# Mutating a minibinder against an SseB C-terminal domain protein

The target, a bacterial SseB protein C-terminal domain-containing protein: MANEQNFLDDPRPEGRQPIPPGHIPLLEAIFSQTPEVEMVLAFTVRAEGVMQSDATFGIWLREDMAHEDKLETMRQLAQAFHVIVEPNYYLDLMLVSPRDRALWQMAVENGDIIYVREEEAVAQQLEQIFQQPPIADEERDIEVMRVL

The starting binder, a minibinder of 65 residues: MELRELLDEAGVDYDRFIEKVEEVYREYLAPSDNDVIFLYKGFLIEFLADGRIYVEYNGEIVQIR

This is the structural model for those sequences.
Amino acid sequence: MANEQNFLDDPRPEGRQPIPPGHIPLLEAIFSQTPEVEMVLAFTVRAEGVMQSDATFGIWLREDMAHEDKLETMRQLAQAFHVIVEPNYYLDLMLVSPRDRALWQMAVENGDIIYVREEEAVAQQLEQIFQQPPIADEERDIEVMRVL
Amino acid sequence: MELRELLDEAGVDYDRFIEKVEEVYREYLAPSDNDVIFLYKGFLIEFLADGRIYVEYNGEIVQIR
Repeated sequence: MANEQNFLDDPRPEGRQPIPPGHIPLLEAIFSQTPEVEMVLAFTVRAEGVMQSDATFGIWLREDMAHEDKLETMRQLAQAFHVIVEPNYYLDLMLVSPRDRALWQMAVENGDIIYVREEEAVAQQLEQIFQQPPIADEERDIEVMRVL
Repeated sequence: MELRELLDEAGVDYDRFIEKVEEVYREYLAPSDNDVIFLYKGFLIEFLADGRIYVEYNGEIVQIR
């Protein structure tokens, strides 16, 4: 019989499942041990107050990093997560720019803050995000995308 | 190298991958005014603000849009 965790590659409607409680502290330890990480949001909807395996983690890295170093940090985070969750499930990671007000606003409105390195600095950044006027919605058209 | 070849190498279903890329585009990139980098099943997917999409796996980079 196939292992249920291996079904994360399967398009079955039941792919979402609760993250085991013992995994959350291990994921948080990865963030605390990665000094480039400033803040992490889980901005996929919780079901019944419990974080689900299809959660997307929005990762805020230090601004003073070169792009290639940010990509490498994201790969290292993904590898560390894979060690914890394999073969149970995959967690999605997204690198989020502090300058992406719309995405951060959506994440804060719909997600949970699950890690903060320096609370005072992050609080100031969040206040700036919500105090600035909204940018124009027409800067990027929403279209049905055809990939290939 | 083509995207399907990378997905075959990784053992990732093509249709499932495309569904995920389209989901990320609609739910996260479309409201964004900056690039979005997403990691999915070992793939690094760069969604550029100008609409280009790059996929990286095992050092191979393919532009898919």

The site centered on the target's strand from Asp92 to Leu95, which paired with the binder's first strand. Flanking it were a target helix bearing His67, Leu71, Met74 and Arg75, and a hydrophobic patch formed by Phe43, Met94, Leu103 and Met106. All structures and binding effects described here are model predictions, not experimental findings.

## Glutamate 56 to glutamine

For glutamate 56 to glutamine, the model expected binding to fall. Binder Glu56, on the third strand, had formed a salt bridge with target Arg75. The candidate could not be placed reliably, perhaps because glutamine keeps the shape but lacks the charge. The starting design remained the running best.

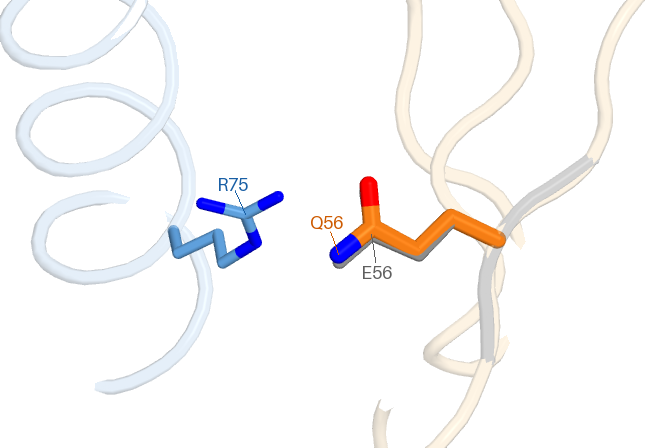
Glutamate 56 to glutamine on the earlier pose near target Arg75, with the old side chain gray, the new one orange and target residues blue. Dashes in these pictures mark polar contacts in a single prediction; a bond that most other predictions lack is treated as absent in the text.

## Lysine 41 to arginine

With lysine 41 changed to arginine, predicted binding was stronger than for the running best. Both side chains packed against target Tyr90 from a binder loop, and arginine's flat guanidinium group may suit that ring better. Elsewhere, binder Asn34 gained a hydrogen bond to target Ser97, while binder Glu22 left target Met145. This candidate became the running best.

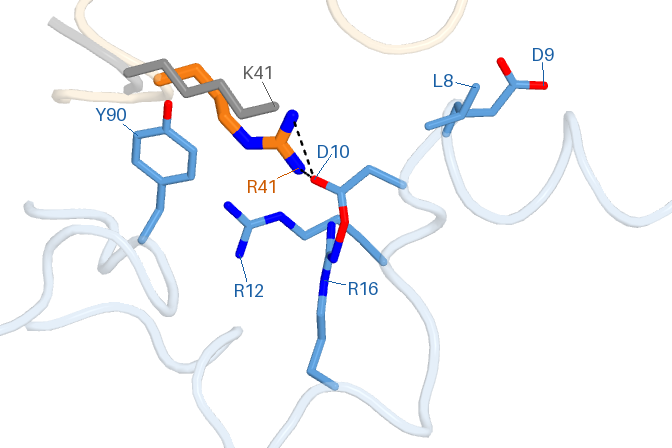
Lysine 41 to arginine, with target Asp10, Arg12 and Tyr90.

## Isoleucine 37 to leucine

Isoleucine 37 to leucine was evaluated, and the predicted effect was strongly unfavorable. Binder Ile37 had packed against target Leu71 and Leu95 and made a backbone hydrogen bond with the latter. No dependable pose emerged with leucine, which lacks the beta branching that probably suited this paired strand. Isoleucine stayed.

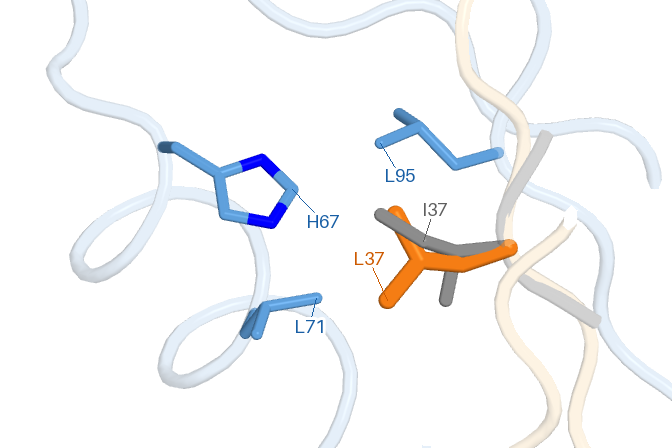
Isoleucine 37 to leucine on the earlier pose, with target His67, Leu71 and Leu95.

## Tyrosine 28 to glutamate

For tyrosine 28 to glutamate, the computed verdict was strongly unfavorable. From the second helix, binder Tyr28 had rested on target Phe43, Met94, Leu103 and Met106. The candidate's placement was uncertain, plausibly because a charge is costly to bury among these nonpolar groups. The mutation was dropped.

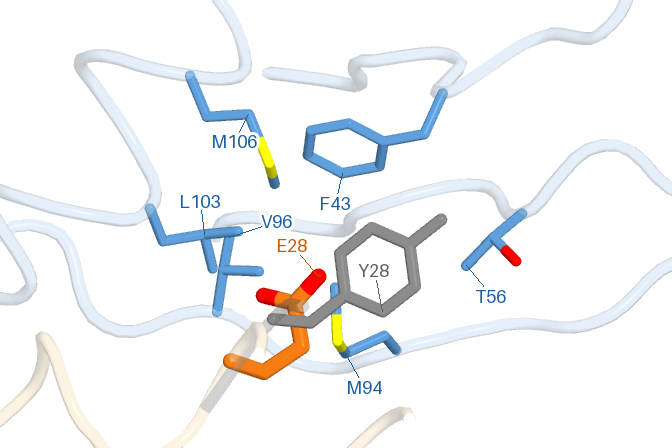
Tyrosine 28 to glutamate on the earlier pose, with target Phe43, Met94, Leu103 and Met106.

## Tyrosine 28 to tryptophan

For tyrosine 28 to tryptophan, the model expected binding to fall sharply. Tryptophan preserved aromatic character but gave no trustworthy pose. The target's hydrophobic patch apparently selected for size and shape as well as chemistry, so the binder kept Tyr28.

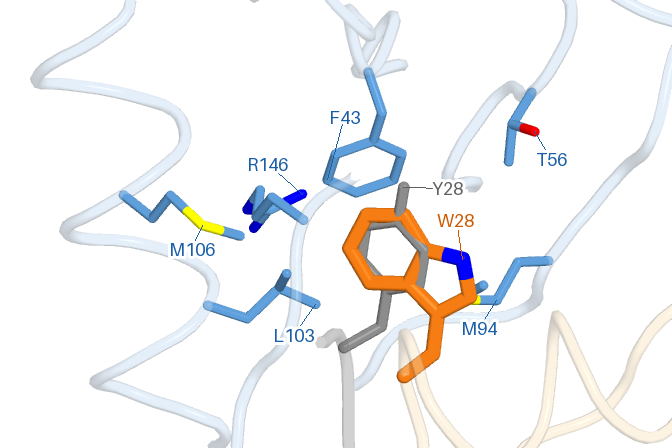
Tyrosine 28 to tryptophan, with target Phe43, Met94, Leu103 and Met106.

## Arginine 41 to phenylalanine

With arginine 41 changed to phenylalanine, predicted binding was far weaker than for the running best. Although a ring could in principle replace arginine's packing on target Tyr90, the model found no convincing complex. This loop position seemed to prefer a flexible, positive side chain, and arginine stayed.

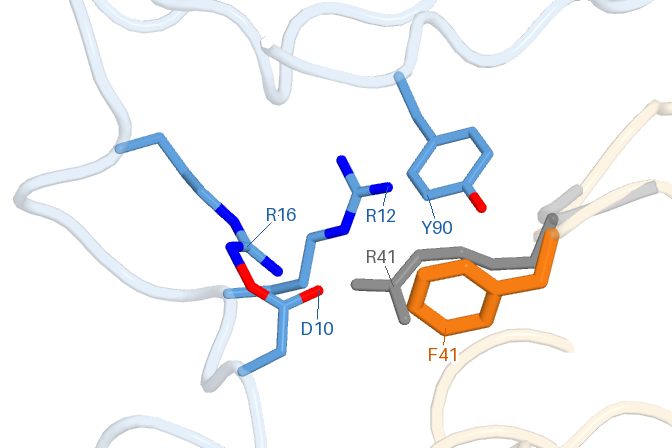
Arginine 41 to phenylalanine on the earlier pose, with target Asp10, Arg12 and Tyr90.

## Glutamate 46 to phenylalanine

Glutamate 46 to phenylalanine was assessed, and the prediction was strongly unfavorable. Binder Glu46, on the second strand, had hydrogen bonded to target His67. Phenylalanine cannot make that bond and adds bulk, either of which might explain why no pose was well supported. It was not kept.

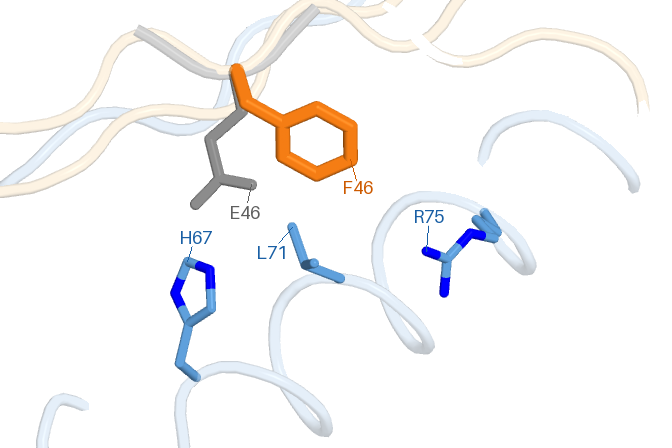
Glutamate 46 to phenylalanine on the earlier pose, with target His67, Leu71 and Arg75.

## Arginine 16 to glutamate and leucine 39 to glutamine

For arginine 16 to glutamate with leucine 39 to glutamine, the modelled verdict was unfavorable. Binder position 16, in the second helix, had no steady target contact before or after. On the first strand, Gln39 retained the backbone bond and packing with target Leu93 but touched Ala78 instead of Met74. Binder Asn34 also lost its bond to target Ser97. A polar amide may suit these nonpolar neighbors poorly, though neither mutation was tested alone. Both were dropped.

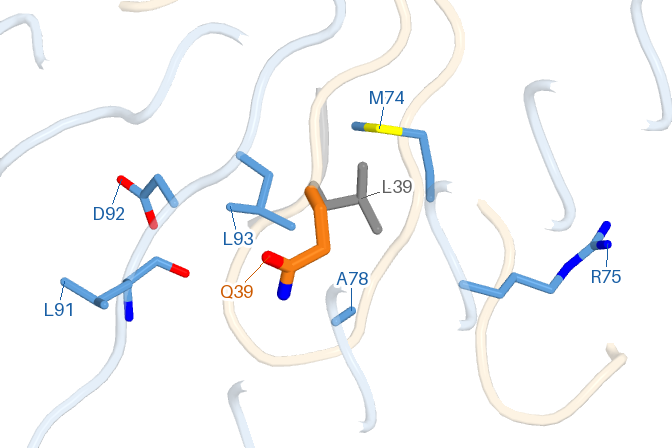
Leucine 39 to glutamine, with target Met74, Ala78 and Leu93.

## Aspartate 33 to proline and leucine 39 to valine

For aspartate 33 to proline with leucine 39 to valine, the model expected binding to fall. In the binder's loop, proline gave up aspartate's packing on target Ile135. The shorter Val39 held target Leu93 but no longer reached Met74. Binder Tyr14 and Phe38 also lost contacts with target Leu148 and Thr56, respectively. Either mutation could have been responsible, and neither was kept.

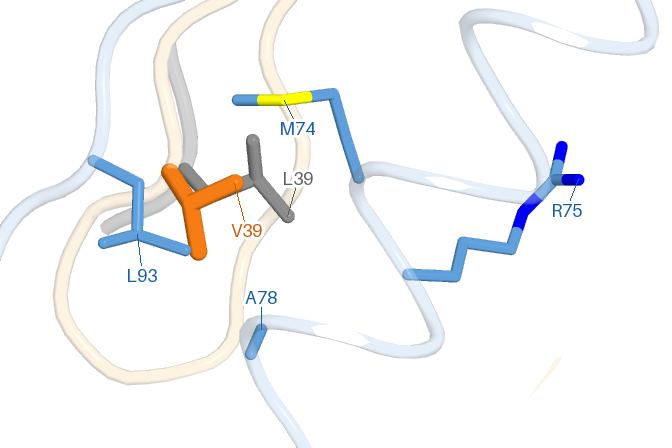
Leucine 39 to valine, with target Met74, Ala78 and Leu93.

## Tyrosine 40 to lysine

With tyrosine 40 changed to lysine, predicted binding was about the same as for the running best. Binder Tyr40, on the first strand, had packed against target Asp92; lysine added a salt bridge there and touched target Phe7. However, the pose shifted, binder Phe38 left target Met94, and binder Asn34 lost its bond to target Ser97. Gains and losses may have cancelled, and the running best stood.

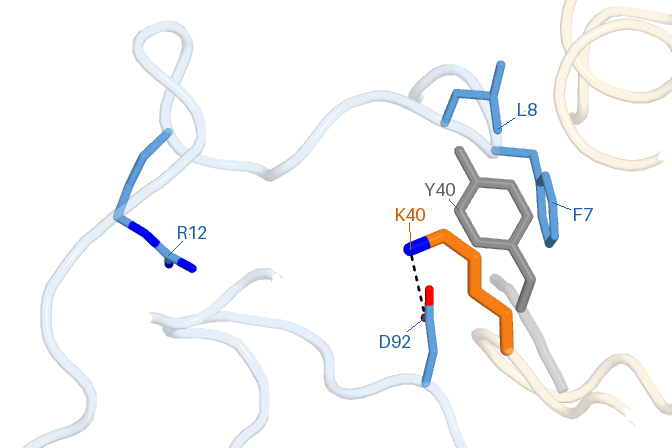
Tyrosine 40 to lysine, with target Phe7, Arg12 and Asp92.

## Isoleucine 37 to lysine

Isoleucine 37 to lysine was evaluated, and the computed call was strongly unfavorable. The candidate had no reliable placement. Lysine lacks beta branching and would bring a charge against target Leu71 and Leu95, probably a poor match on both grounds. Isoleucine again stayed.

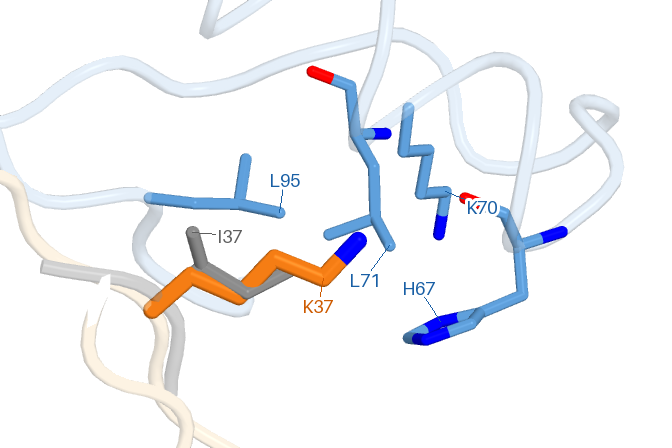
Isoleucine 37 to lysine on the earlier pose, with target Lys70, Leu71 and Leu95.

## Serine 32 to tyrosine

For serine 32 to tyrosine, the predicted verdict was strongly unfavorable. Binder Ser32, in a loop, had only grazed target Arg140, and losing so little did not explain the uncertain pose that followed. The ring may have been hard to accommodate in this design. The running best was unchanged.

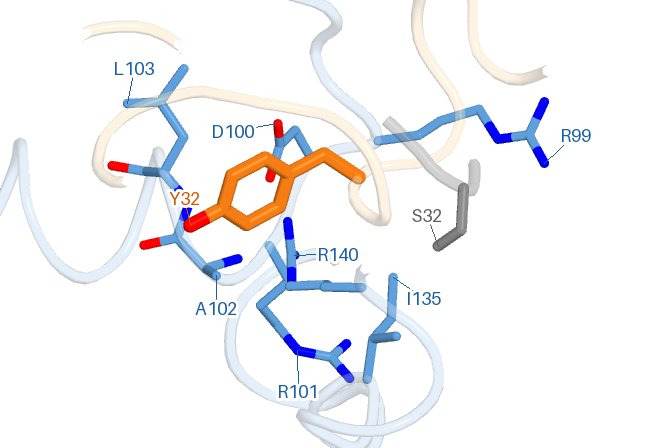
Serine 32 to tyrosine on the earlier pose, with target Asp100, Leu103 and Arg140.

## Isoleucine 53 to methionine

For isoleucine 53 to methionine, the model expected binding to drop steeply. Binder Ile53, on the third strand, had packed against target Met145. Methionine is also hydrophobic, yet yielded no credible pose, suggesting that isoleucine's branched shape supported the strand or its packing. The mutation was discarded.

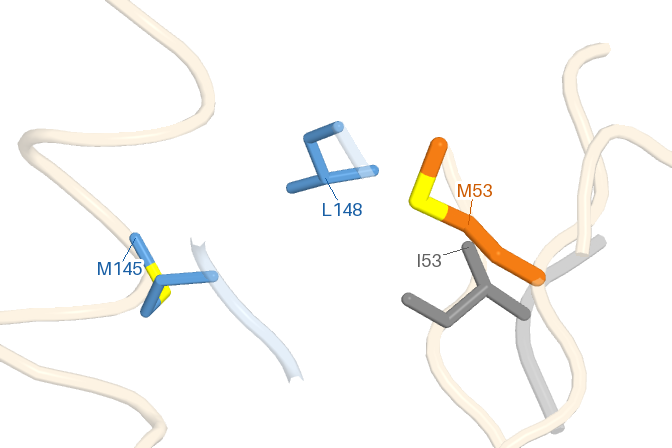
Isoleucine 53 to methionine, with target Met145 and Leu148.

## Tyrosine 40 to histidine

With tyrosine 40 changed to histidine, predicted binding was stronger than for the running best. Histidine kept the packing on target Asp92 and added a hydrogen bond to it, although binder Asn34 lost contact with target Ser97. The compact ring may have supplied a polar partner without the rearrangement seen with lysine. This candidate became the running best.

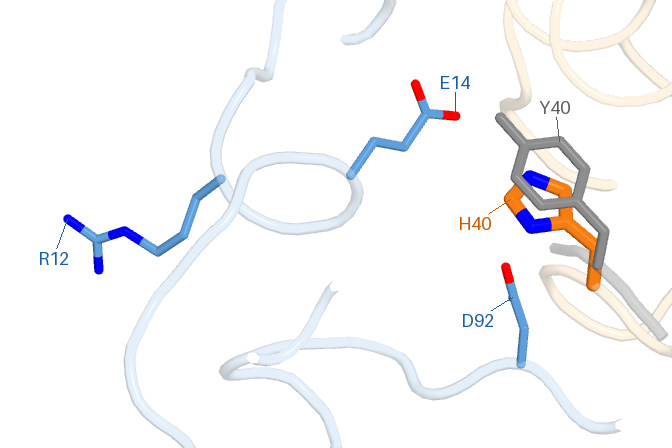
Tyrosine 40 to histidine, with target Arg12, Glu14 and Asp92.

## Isoleucine 64 to serine

Isoleucine 64 to serine was assessed, and the modelled effect was strongly unfavorable. Binder Ile64, on the last strand, had packed against target Val147, whereas serine made no lasting contact. The pose shifted: binder Ile18 moved from target Val147 to Leu148, and binder Arg65 left target Met145. New contacts elsewhere apparently could not replace the hydrophobic packing, and isoleucine stayed.

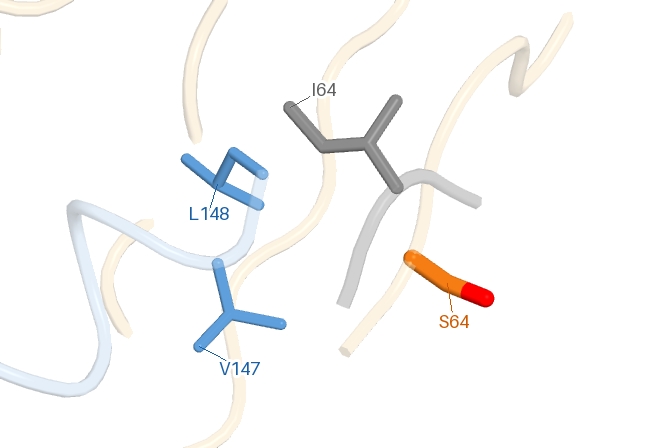
Isoleucine 64 to serine, with target Val147 and Leu148.

## Serine 32 to tyrosine and isoleucine 37 to valine

For serine 32 to tyrosine with isoleucine 37 to valine, the computed verdict was favorable. Binder Ser32 had by now been hydrogen bonding to target Asp100; tyrosine instead packed on target Ala102, Leu103 and Met106. Binder Val37, still beta-branched, preserved isoleucine's contacts with target Leu71 and Leu95. The pose shifted, shedding some packing on target Met145 and Val147.

Tyr32 had fared badly before His40 and Val37 were present, so its effect seemed to depend on context. Valine was never tested alone, and neither mutation could take sole credit. The pair entered the running best.

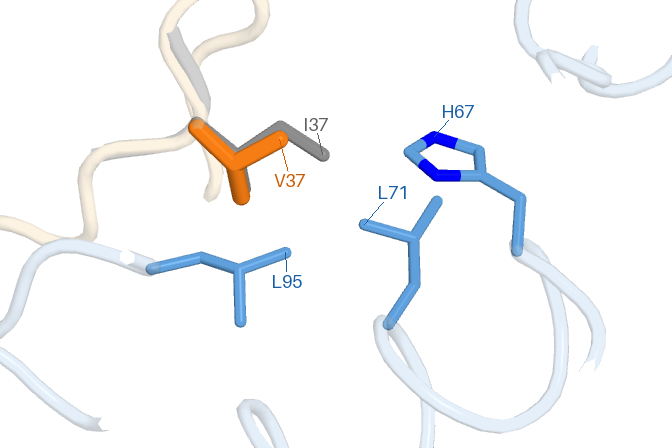
Isoleucine 37 to valine, with the old binder laid onto the new pose beside target His67, Leu71 and Leu95.

## Tyrosine 32 to leucine

For tyrosine 32 to leucine, the model expected binding to fall. The pose moved, and leucine touched target Leu103 but not Ala102 or Met106. It probably covered too little of the patch, and tyrosine stayed.

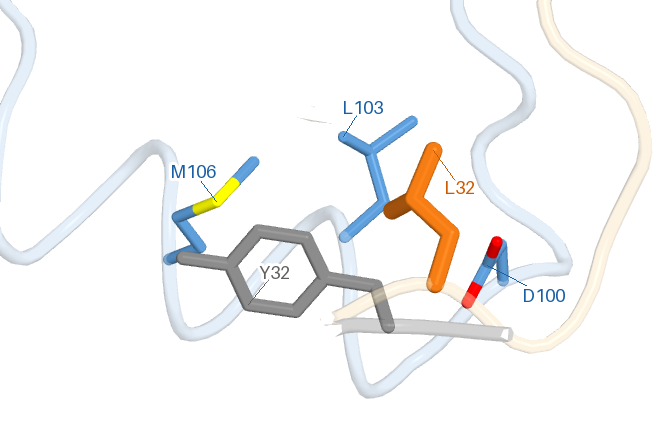
Tyrosine 32 to leucine, with the old binder laid onto the new pose beside target Asp100, Leu103 and Met106.

## Tyrosine 32 to glutamine

With tyrosine 32 changed to glutamine, predicted binding was weaker than for the running best. Glutamine found no steady partner in the shifted pose, although binder Tyr25 regained packing on target Met145. Like the leucine result, this suggested that the broad ring mattered in this background. Tyrosine was retained.

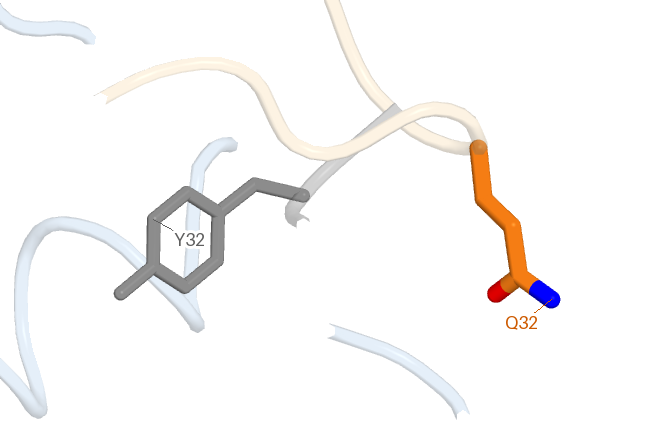
Tyrosine 32 to glutamine, with the old binder laid onto the new pose and no target residue close enough to draw.

## What the target wants from a binder

The best design overall carried Tyr32, Val37, His40 and Arg41. It was predicted to bind far better than the starting design, with a confidently modelled interface.

Its sequence: MELRELLDEAGVDYDRFIEKVEEVYREYLAPYDNDVVFLHRGFLIEFLADGRIYVEYNGEIVQIR

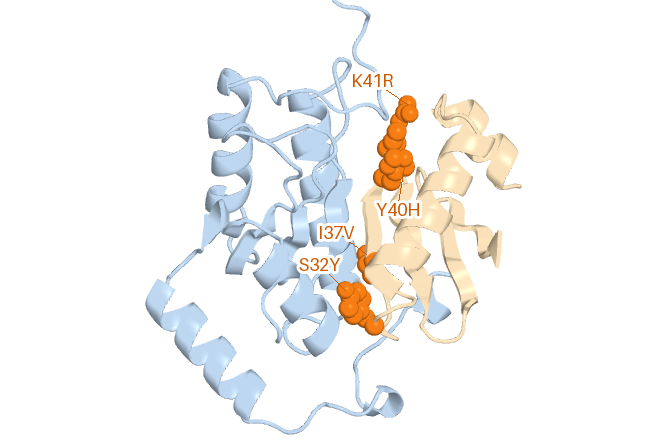
The final complex, with the target pale blue, the binder pale orange and side chains that differ from the start as orange spheres.

The predictions favored a binder strand paired with target Leu93 and Leu95, carrying a beta-branched hydrophobic residue at 37 and, less certainly, leucine at 39 to reach target Met74. They favored tyrosine at binder position 28 on the target's hydrophobic patch, and another at 32 when His40 and Val37 accompanied it. Isoleucine was preferred at binder positions 53 and 64, although neither contacted the target in the final model.

Around this core, the predictions favored matched polar partners: binder His40 for target Asp92, Arg41 for target Tyr90, Glu46 for target His67 and Glu56 for target Arg75. They disfavored charges against nonpolar surfaces, phenylalanine at 41 or 46, and removing the charge at 56. Even conservative changes, such as leucine at 37 or tryptophan at 28, were predicted to be costly, suggesting that this target selected for shape as closely as for chemistry.